Designing an antibody against a DUF4902 domain-containing protein

The target is a DUF4902 domain-containing protein from Betaproteobacteria, or possibly one domain of it: MLHLELKENIEATFGAAHDVSVTLCRDAIEVSLPNGVALLVRIAERDEYAMHWRWGEAEMSIDTAPLHRGLGTYPNHLHTPDGRVLADPITEIGAQPWQNVRTLIERLLTQPLLGYESRFVYGTLEASQPQTSACANA

The starting binder is an antibody Fv, with heavy and light variable domains: VH: EVQLVQSGAEVKKPGSSVKVSCKASGGSLKYSIVSWVRQAPGQGLEWMGGISISLGKANYAQKFQGRVTITADESTSTAYMELSSLRSEDTAVYYCARTDLTTQALDIWGQGTLVTVSS VL: NFMLTQPHSVSESPGKTVTISCTRSSGDIEFHAVYWYQQRPGSAPTTVIYRDTERPSGVPDRFSGSIDSSSNSASLTISGLKTEDEADYYCQSYDVLTNGLVFGGGTKLTVL

Folding the sequences together gives this model.
């Protein structure tokens, strides 16, 4: 199962040493980062995936829905906290799923919003308690 | 309170290399990026690269790719920047600086290390 | 890949107001956080503005930041100028593609 393999790779790479935890869902994984980022990863194919994360009230996502033909990274794209759609700066369509997931987790561990501006309340280390699981009992 | 203390000034000959250290004290850098920023005399700030102490993963400005190596020792909370094939135009003050996790600003800077490259 | 362009120098009298611009060459500045640093001679830089408009603790409220989407620029405004404000000022943003830092060229503020 691809998501089980991703869970195992995340645990081997980031596990207790980086305080990263992973919950396996039916068709996704939920990754909790120590800075309070809650990341949900759903991968159907190398060219069909969605990665959603929240940090405090700010939300961002990357997905491959073929709705944004004007972007240089089409079909994959980034949704910003203020609802805009931009080129995907992280994932490469068709790459190994682990490559894309690892790259995203590494960026989120240091830049939860990728250096992007948001008017929402941000998480902090002191406020980085895990949010309610999006995978809960799915 | 976290402080960044850098190694002392160095005088180097062209063609040699220099390794500058940046040690954190008074707190954790575990999830922060330490950046290296240089400033030639009378010039602006120039980002060279950075490293996550805990991940040990560095990224580099394109201009310095191939000449700069940035490493970290998590056990001592120390980052290192090594610049090779030195030229006279590499004469500069070299700063390390921490990215604050909440603000994402470079909120703590080392005192700077002067590297003079002369024959 | 983008550049941040600042004027090389600005000058103004004590008590007056100065504005330092920072123009982004590509991509929309309103989507990218802008940071401002003050560097006094012989010292390391310090943060005066983060995330476009926010002041760190200890920075006087006469320092303010703003964004102008129409000119694709950020601005640092210093009101009630004091001689101690004489310094170099740098804007900075992140390159989202590389996770690298981009600094503006710097602006020397002279208070005369």
């Amino acid at each position: 199962m691809l998501h089980l393999e991703l869970k195992e790779n995340i645990e081997a790479t980031f596990g207790a040493a980086h305080d990263v935890s992973v919950t396996l869902c039916r068709d996704a994984i939920e990754v909790s980062l120590p800075n309070g980022v809650a990341l949900l990863v759903r991968i159907a194919e190398r060219d069909e995936y969605a990665m959603h994360w929240r940090w405090g009230e700010a939300e961002m996502s990357i997905d491959t829905a073929p709705l944004h033909r004007g972007l240089g990274t089409y079909p994959n794209h980034l949704h910003t906290p203020d609802g805009r759609v931009l080129a995907d700066p992280i994932t490469e369509i068709g790459a190994q799923p682990w490559q894309n997931v690892r790259t995203l987790i590494e960026r989120l561990l240091t830049q939860p919003l990728l250096g992007y501006e948001s008017r929402f309340v941000y998480g902090t280390l002191e406020a980085s308690q895990p949010q309610t699981s999006a995978c809960a009992n799915a | 309170e976290v402080q960044l203390v850098q190694s002392g000034a160095e005088v180097k000959k062209p063609g040699s290399s220099v390794k500058v250290s940046c040690k954190a004290s008074g707190g954790s850098l575990k999830y922060s990026i330490v950046s290296w920023v240089r400033q030639a005399p009378g010039q602006g700030l120039e980002w060279m690269g950075g490293i996550s102490i805990s991940l040990g993963k560095a990224n580099y400005a394109q201009k310095f790719q191939g000449r700069v190596t940035i490493t970290a020792d998590e056990s001592t909370s120390t980052a290192y920047m090594e610049l090779s094939s030195l030229r006279s135009e590499d004469t500069a003050v070299y700063y390390c600086a921490r990215t604050d996790l909440t603000t994402q600003a470079l909120d703590i800077w080392g005192q700077g290390t002067l590297v003079t490259v002369s024959s | 890949n983008f550049m941040l362009t600042q004027p090389h120098s600005v000058s103004e009298s004590p008590g007056k107001t100065v504005t330092i611009s920072c123009t982004r060459s590509s991509g929309d500045i309103e989507f990218h956080a802008v940071y401002w640093y003050q560097q006094r001679p012989g010292s390391a830089p310090t943060t005066v503005i983060y995330r476009d408009t926010e002041r760190p603790s200890g920075v006087p409220d006469r320092f303010s930041g703003s964004i102008d989407s129409s000119s694709n620029s950020a601005s640092l405004t210093i009101s009630g100028l004091k001689t101690e404000d004489e310094a170099d000022y740098y804007c900075q943003s992140y390159d989202v593609l590389t996770n690298g830092l981009v600094f503006g060229g710097g602006t020397k503020l002279t208070v005369l």

The site includes helical target residues such as Glu106, Leu109 and Thr110, and the loop that follows from Gln111 to Leu125. Other loops contribute His18, Asp19, Pro34, Asn35 and Ala87 to Pro89, while strands supply Trp55, Arg84 and Leu86.

Binder residues are labelled heavy or light, and all others belong to the target. Numbering runs sequentially along each chain, without an antibody numbering scheme. All structures and binding effects here are computed, not measured in a laboratory. Each mutant is built on the running best, initially the starting design, and compared with it.

1. Problem: Does light p.Leu97Phe make the binder stick better to the target? Solution: Yes, predicted binding improves greatly. The starting design cannot be placed reliably on the target, so there are no leucine contacts to compare. In the mutant, light Phe97 in CDR-L3 rests against Pro89. Aromatic rings often pair well with proline, which may help anchor this loop. The mutant becomes the running best.

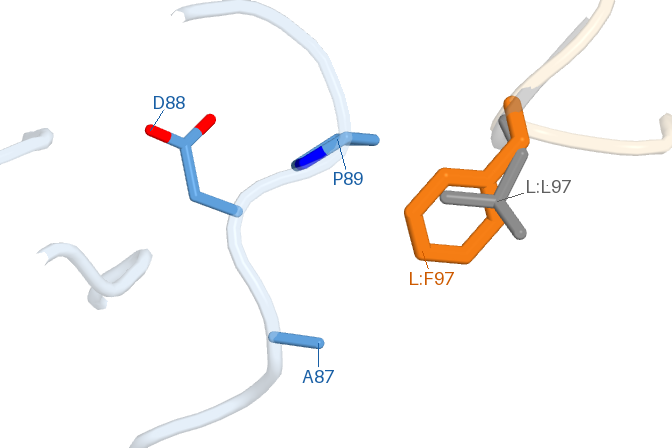
Light p.Leu97Phe beside Ala87, Asp88 and Pro89, with the old side chain gray, the new one orange and target residues blue. The close-ups each come from a single predicted structure, whose polar contacts are dashed; only those that persist from model to model count as bonds in the text.

2. Problem: Does heavy p.Thr102Val together with light p.His32Asn favour binding or disfavour it? Solution: The pair favours it, by prediction. In CDR-H3, heavy Val102 keeps the threonine's faint contact with Trp55 and Gly123 but not Tyr122. In CDR-L1, light His32 lies against Tyr116, whereas the asparagine only grazes Leu114, Gly115 and Tyr116. Elsewhere, hydrogen bonds to His18, Asp19 and Glu117 disappear, while heavy Tyr31 settles against Leu109, heavy Leu101 against Thr110 and light Arg51 against Glu117. The benefit may come from this wider repacking, though neither replacement can be credited alone. Both are carried forward.

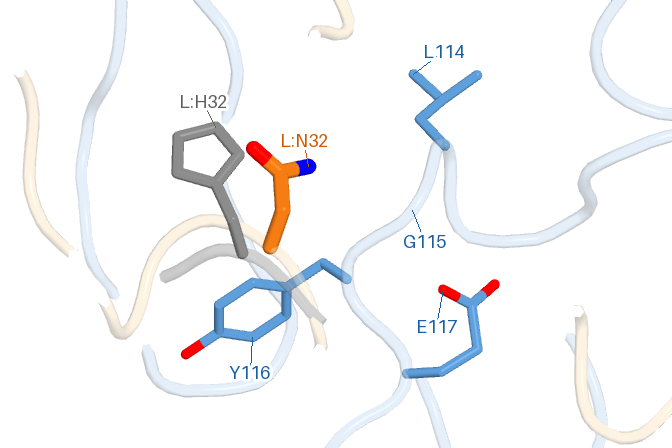
Light p.His32Asn with target Leu114, Gly115, Tyr116 and Glu117.

3. Problem: In which direction do heavy p.Leu55Arg and heavy p.Val102Ala push binding? Solution: Steeply downward in the prediction, leaving no dependable model of the complex. In the running best, heavy Leu55 in CDR-H2 leans on Glu106 and Leu109, while heavy Val102 only skims the target. A long, charged arginine may fit poorly against Leu109 despite the nearby glutamate, but the alanine could also unsettle CDR-H3. Neither replacement is kept.

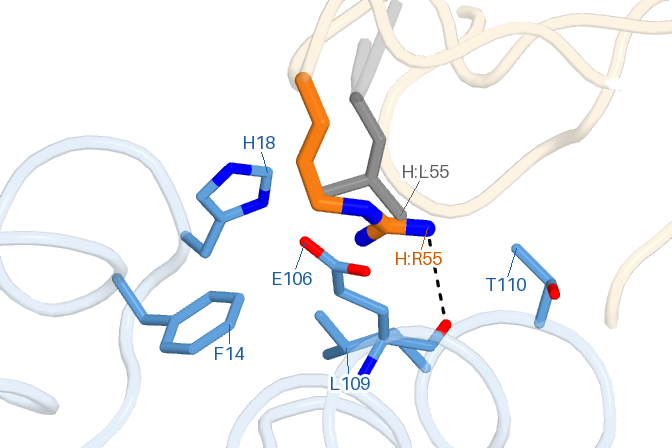
Heavy p.Leu55Arg with target Phe14, His18, Glu106, Leu109 and Thr110.

4. Problem: In your view, does heavy p.Ser52Thr make the binder hold on better? Solution: No, predicted binding stays roughly where it is. Heavy Ser52 in CDR-H2 brushes Thr110, and threonine, with its extra methyl group, makes fuller contact. Light Phe31 also meets Tyr116. These additions bring no clear benefit, and the running best keeps its serine.

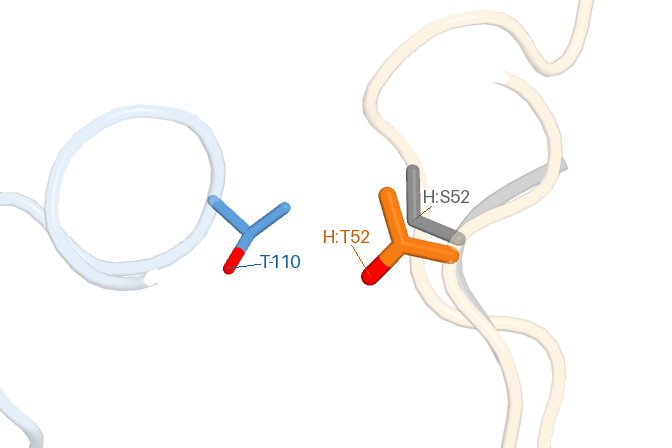
Heavy p.Ser52Thr with target Thr110.

5. Problem: Does light p.Phe97His favour binding or disfavour it? Solution: It disfavours binding in the model. Light Phe97 covers Ala87 and Pro89, but histidine retains only Pro89. The heavy chain gains packing at His18 and Tyr122 while losing a hydrogen bond to the Ala17 backbone and the contact of heavy Lys57 with Glu106. Since phenylalanine outranks both leucine and histidine, this patch seems to prefer a ring that is large and nonpolar. Light Phe97 stays.

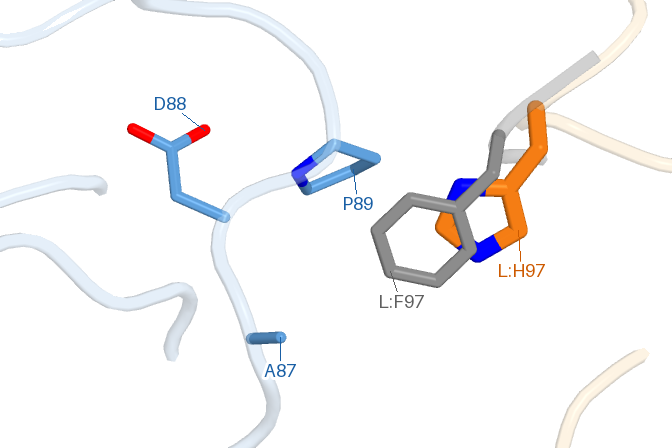
Light p.Phe97His with target Ala87, Asp88 and Pro89.

6. Problem: Which way do heavy p.Ser54Tyr and light p.Arg51Tyr move binding? Solution: Downward, as computed. Heavy Ser54 in CDR-H2 hardly reaches His18, whereas tyrosine hydrogen-bonds to its backbone and lies against both His18 and Leu109. Heavy Tyr31, however, loses its own hold on His18. In CDR-L2, light Arg51 lies along Glu117 and Tyr122, and tyrosine trades these for Ser118. Removing a positive charge near Glu117 may be costly, but this mutant does not separate the two effects. Both replacements are dropped.

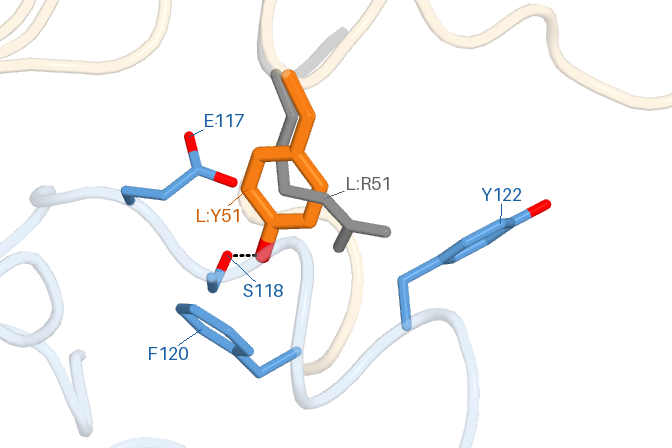
Light p.Arg51Tyr with target Glu117, Ser118, Phe120 and Tyr122.

7. Problem: Would you expect heavy p.Gln104Asn to make the binder stick better? Solution: No, it makes predicted binding worse. Heavy Gln104 in CDR-H3 hydrogen-bonds to the Thr110 backbone and nestles against Gln111 and Glu117. Asparagine offers only a hydrogen bond to Gln111, and light Tyr94 loses its packing with Gly115. The same amide on a side chain one carbon shorter probably cannot reach the original partners. The running best is unchanged.

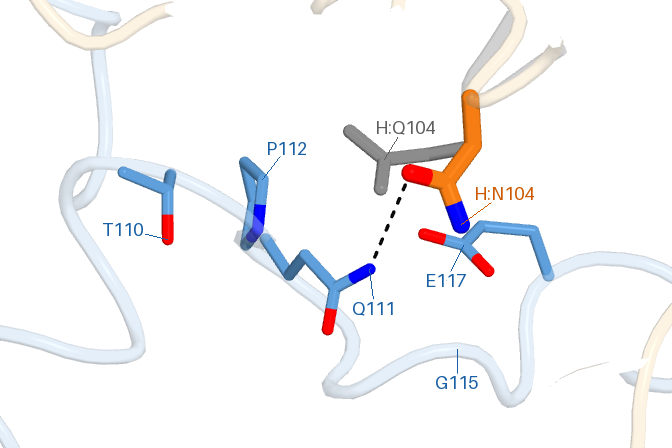
Heavy p.Gln104Asn with target Thr110, Gln111, Gly115 and Glu117.

8. Problem: Is binding favoured or disfavoured by heavy p.Gln104Leu? Solution: Disfavoured, according to the prediction. Leucine keeps the contact with Glu117 but gives up Gln111, and its side chain cannot hydrogen-bond to the Thr110 backbone. Among other shifts, heavy Leu101 also loses its packing with Thr110. Taken with the asparagine mutant, this suggests that the position needs both reach and a polar tip. Heavy Gln104 stays.

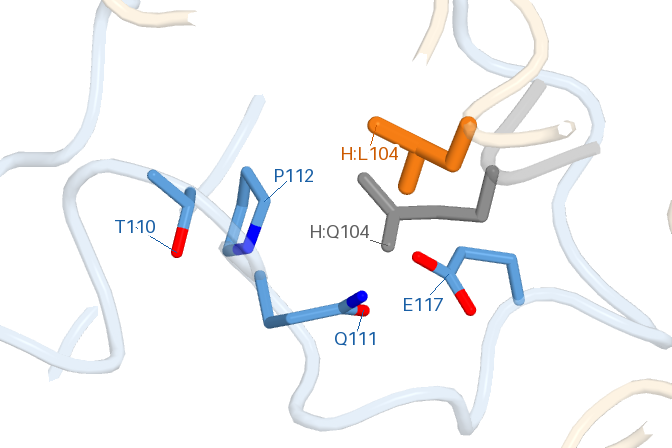
Heavy p.Gln104Leu with target Thr110, Gln111, Pro112 and Glu117.

9. Problem: In which direction do heavy p.Ile33Leu and light p.Asp52Ala push binding? Solution: Nowhere much; predicted binding stays put. Heavy Ile33 in CDR-H1 touches Thr110 and Gln111, and leucine keeps only Thr110. Light Asp52 in CDR-L2 just grazes Ser118, and alanine has no lasting contact. The lost contacts appear minor, unless opposing effects cancel. Neither replacement is carried forward.

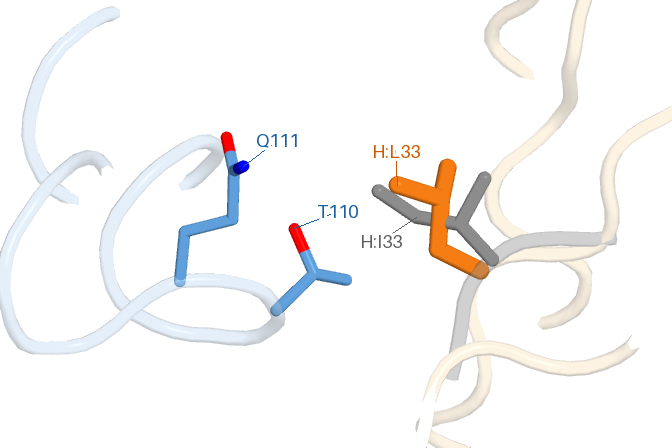
Heavy p.Ile33Leu with target Thr110 and Gln111.

10. Problem: Does heavy p.Ser54Ile give the binder a better grip on the target? Solution: Yes, it improves predicted binding. Where serine only brushes His18, heavy Ile54 fits against His18 and Leu109, and its own backbone hydrogen-bonds to His18. The backbone of light Glu30 bonds to Arg84, and light Phe97 extends its contact to Asp88. The added nonpolar packing plausibly helps outweigh the loss of heavy Tyr31's hold on His18 and heavy Lys30's bond to the Ala17 backbone. Tyrosine reaches the same patch in mutant 6, which casts suspicion on the light replacement there without proving it responsible. This mutant becomes the running best.

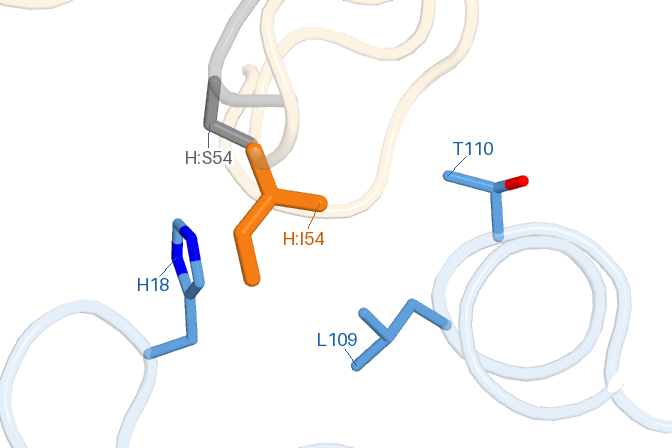
Heavy p.Ser54Ile with target His18, Leu109 and Thr110.

11. Problem: Do light p.Ala33His and light p.Asn99Tyr favour binding or disfavour it? Solution: They are predicted to disfavour it. Light Ala33 in CDR-L1 scarcely meets Gly115 and Glu117, while histidine presses on Glu117 and hydrogen-bonds to its backbone. In CDR-L3, light Tyr99 keeps the asparagine's contact with Arg107, adds Gln111 and hydrogen-bonds to Thr110. However, light Asn32 loses a bond to the Gly115 backbone, heavy Ile33 its packing with Gln111, and heavy Gln104 its packing with Glu117. The larger side chains may be displacing well-seated neighbours. Neither is kept.

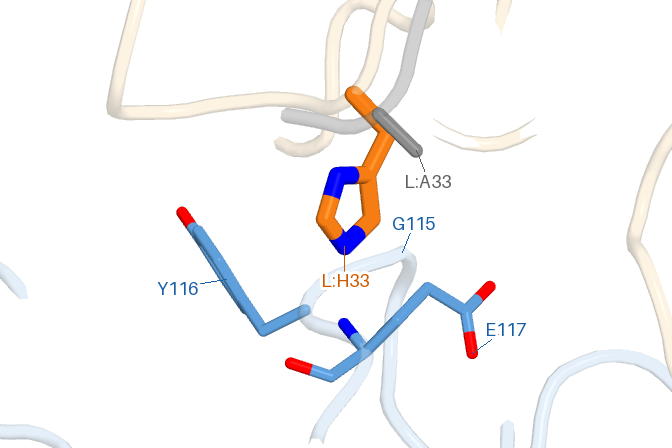
Light p.Ala33His with target Gly115, Tyr116 and Glu117.

12. Problem: Which way do heavy p.Tyr31Asn and light p.Ala33Thr push binding? Solution: Downward, in the model. Heavy Tyr31 in CDR-H1 spreads across Pro34, Asn35 and Leu125, whereas asparagine merely skims Thr110. Light Thr33 exchanges the alanine's faint contacts for packing with Ser118, and light Asp52 gains a hydrogen bond to Ser118 and a salt bridge with Arg119. Meanwhile, CDR-L3 loses packing at Tyr116 and Asp88. Losing the broad aromatic surface is a plausible cost, though enlarging light Ala33 may also contribute. The running best stands.

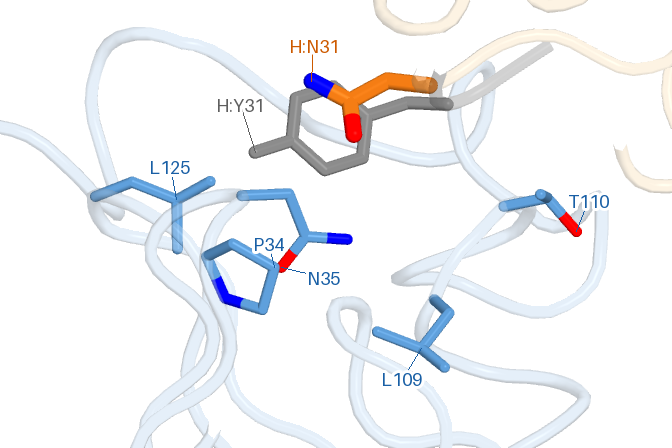
Heavy p.Tyr31Asn with target Pro34, Asn35, Thr110 and Leu125.

13. Problem: Do you think heavy p.Leu101Val makes the binder stick better? Solution: No, computed binding gets worse. Heavy Leu101 in CDR-H3 sits among Trp55, Thr110, Pro112 and Leu125. Valine reaches only Pro112, and heavy Ile54 also loses its packing with Leu109. Both side chains are hydrophobic, so valine is probably too short to fill this largely nonpolar space. The leucine is retained.

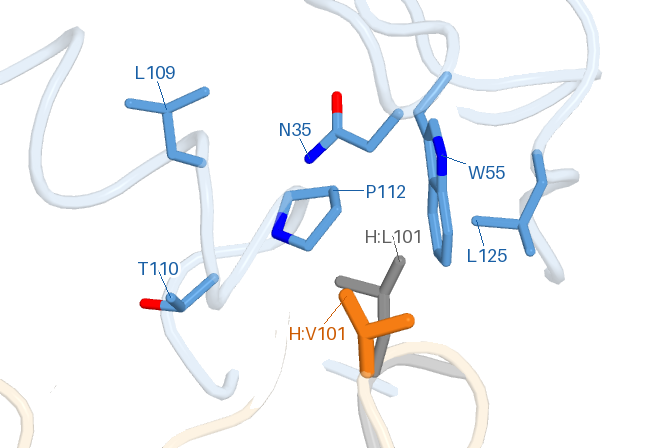
Heavy p.Leu101Val with target Trp55, Thr110, Pro112 and Leu125.

14. Problem: Does heavy p.Leu101Met with light p.Val96Asp favour binding or disfavour it? Solution: The pair strongly disfavours predicted binding, and the antibody can no longer be positioned with confidence. Methionine puts a flexible, unbranched chain where heavy Leu101 fits between Trp55 and its neighbours. Aspartate puts a charge where light Val96, in CDR-L3, rests on Pro89 and Tyr116. Burying that charge could be expensive, but either replacement might contribute. Both are discarded.

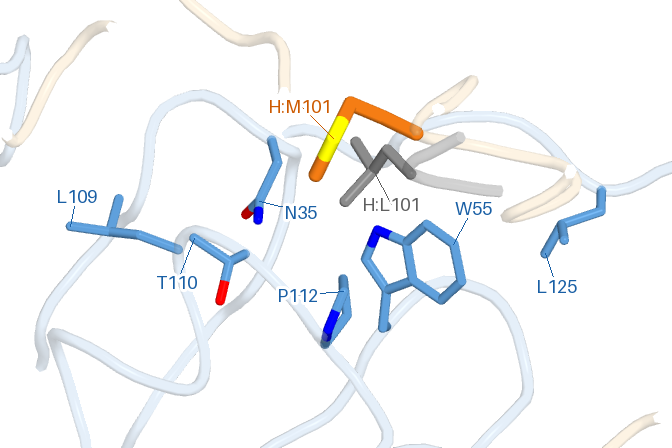
Heavy p.Leu101Met with target Trp55, Thr110, Pro112 and Leu125.

The best design overall is mutant 10, which carries heavy p.Ser54Ile, heavy p.Thr102Val, light p.His32Asn and light p.Leu97Phe. It is predicted to bind far better than the start, with moderate confidence in the modelled interface.

Its sequence is: VH: EVQLVQSGAEVKKPGSSVKVSCKASGGSLKYSIVSWVRQAPGQGLEWMGGISIILGKANYAQKFQGRVTITADESTSTAYMELSSLRSEDTAVYYCARTDLVTQALDIWGQGTLVTVSS VL: NFMLTQPHSVSESPGKTVTISCTRSSGDIEFNAVYWYQQRPGSAPTTVIYRDTERPSGVPDRFSGSIDSSSNSASLTISGLKTEDEADYYCQSYDVFTNGLVFGGGTKLTVL

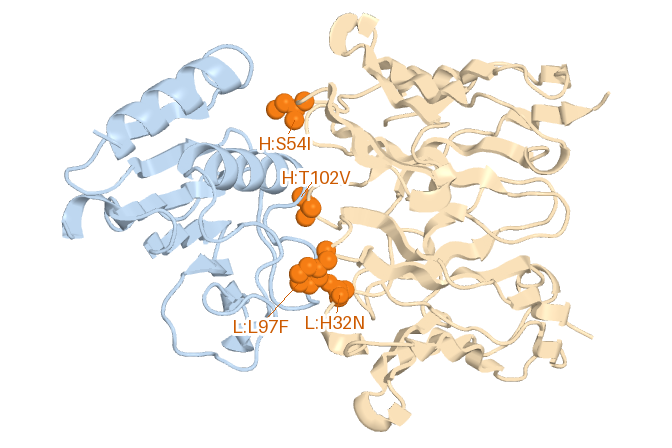
The whole final complex, with the target pale blue, the binder pale orange and side chains that differ from the start as orange spheres.

For this target, the predictions favour well-fitted nonpolar side chains: an aromatic ring at light 97 over Ala87 to Pro89, isoleucine at heavy 54 against His18 and Leu109, and leucine's reach at heavy 101 toward Trp55 and Leu125. They also favour glutamine at heavy 104, long and polar enough to bond to the Thr110 backbone. Paired replacements give less direct support for keeping heavy Tyr31, heavy Leu55, light Arg51 and light Val96. Around these, the final model shows untested salt bridges from heavy Lys30 to Asp19 and heavy Lys57 to Glu106, and hydrogen bonds from light Tyr94 to Arg107 and Gln111.

The predictions argue against shortening heavy Leu101 or heavy Gln104, removing the latter's amide, or putting histidine at light 97. More tentatively, they discourage charges at heavy 55 and light 96 and extra bulk at light 33 and light 99, where a new contact may cost a neighbour its own.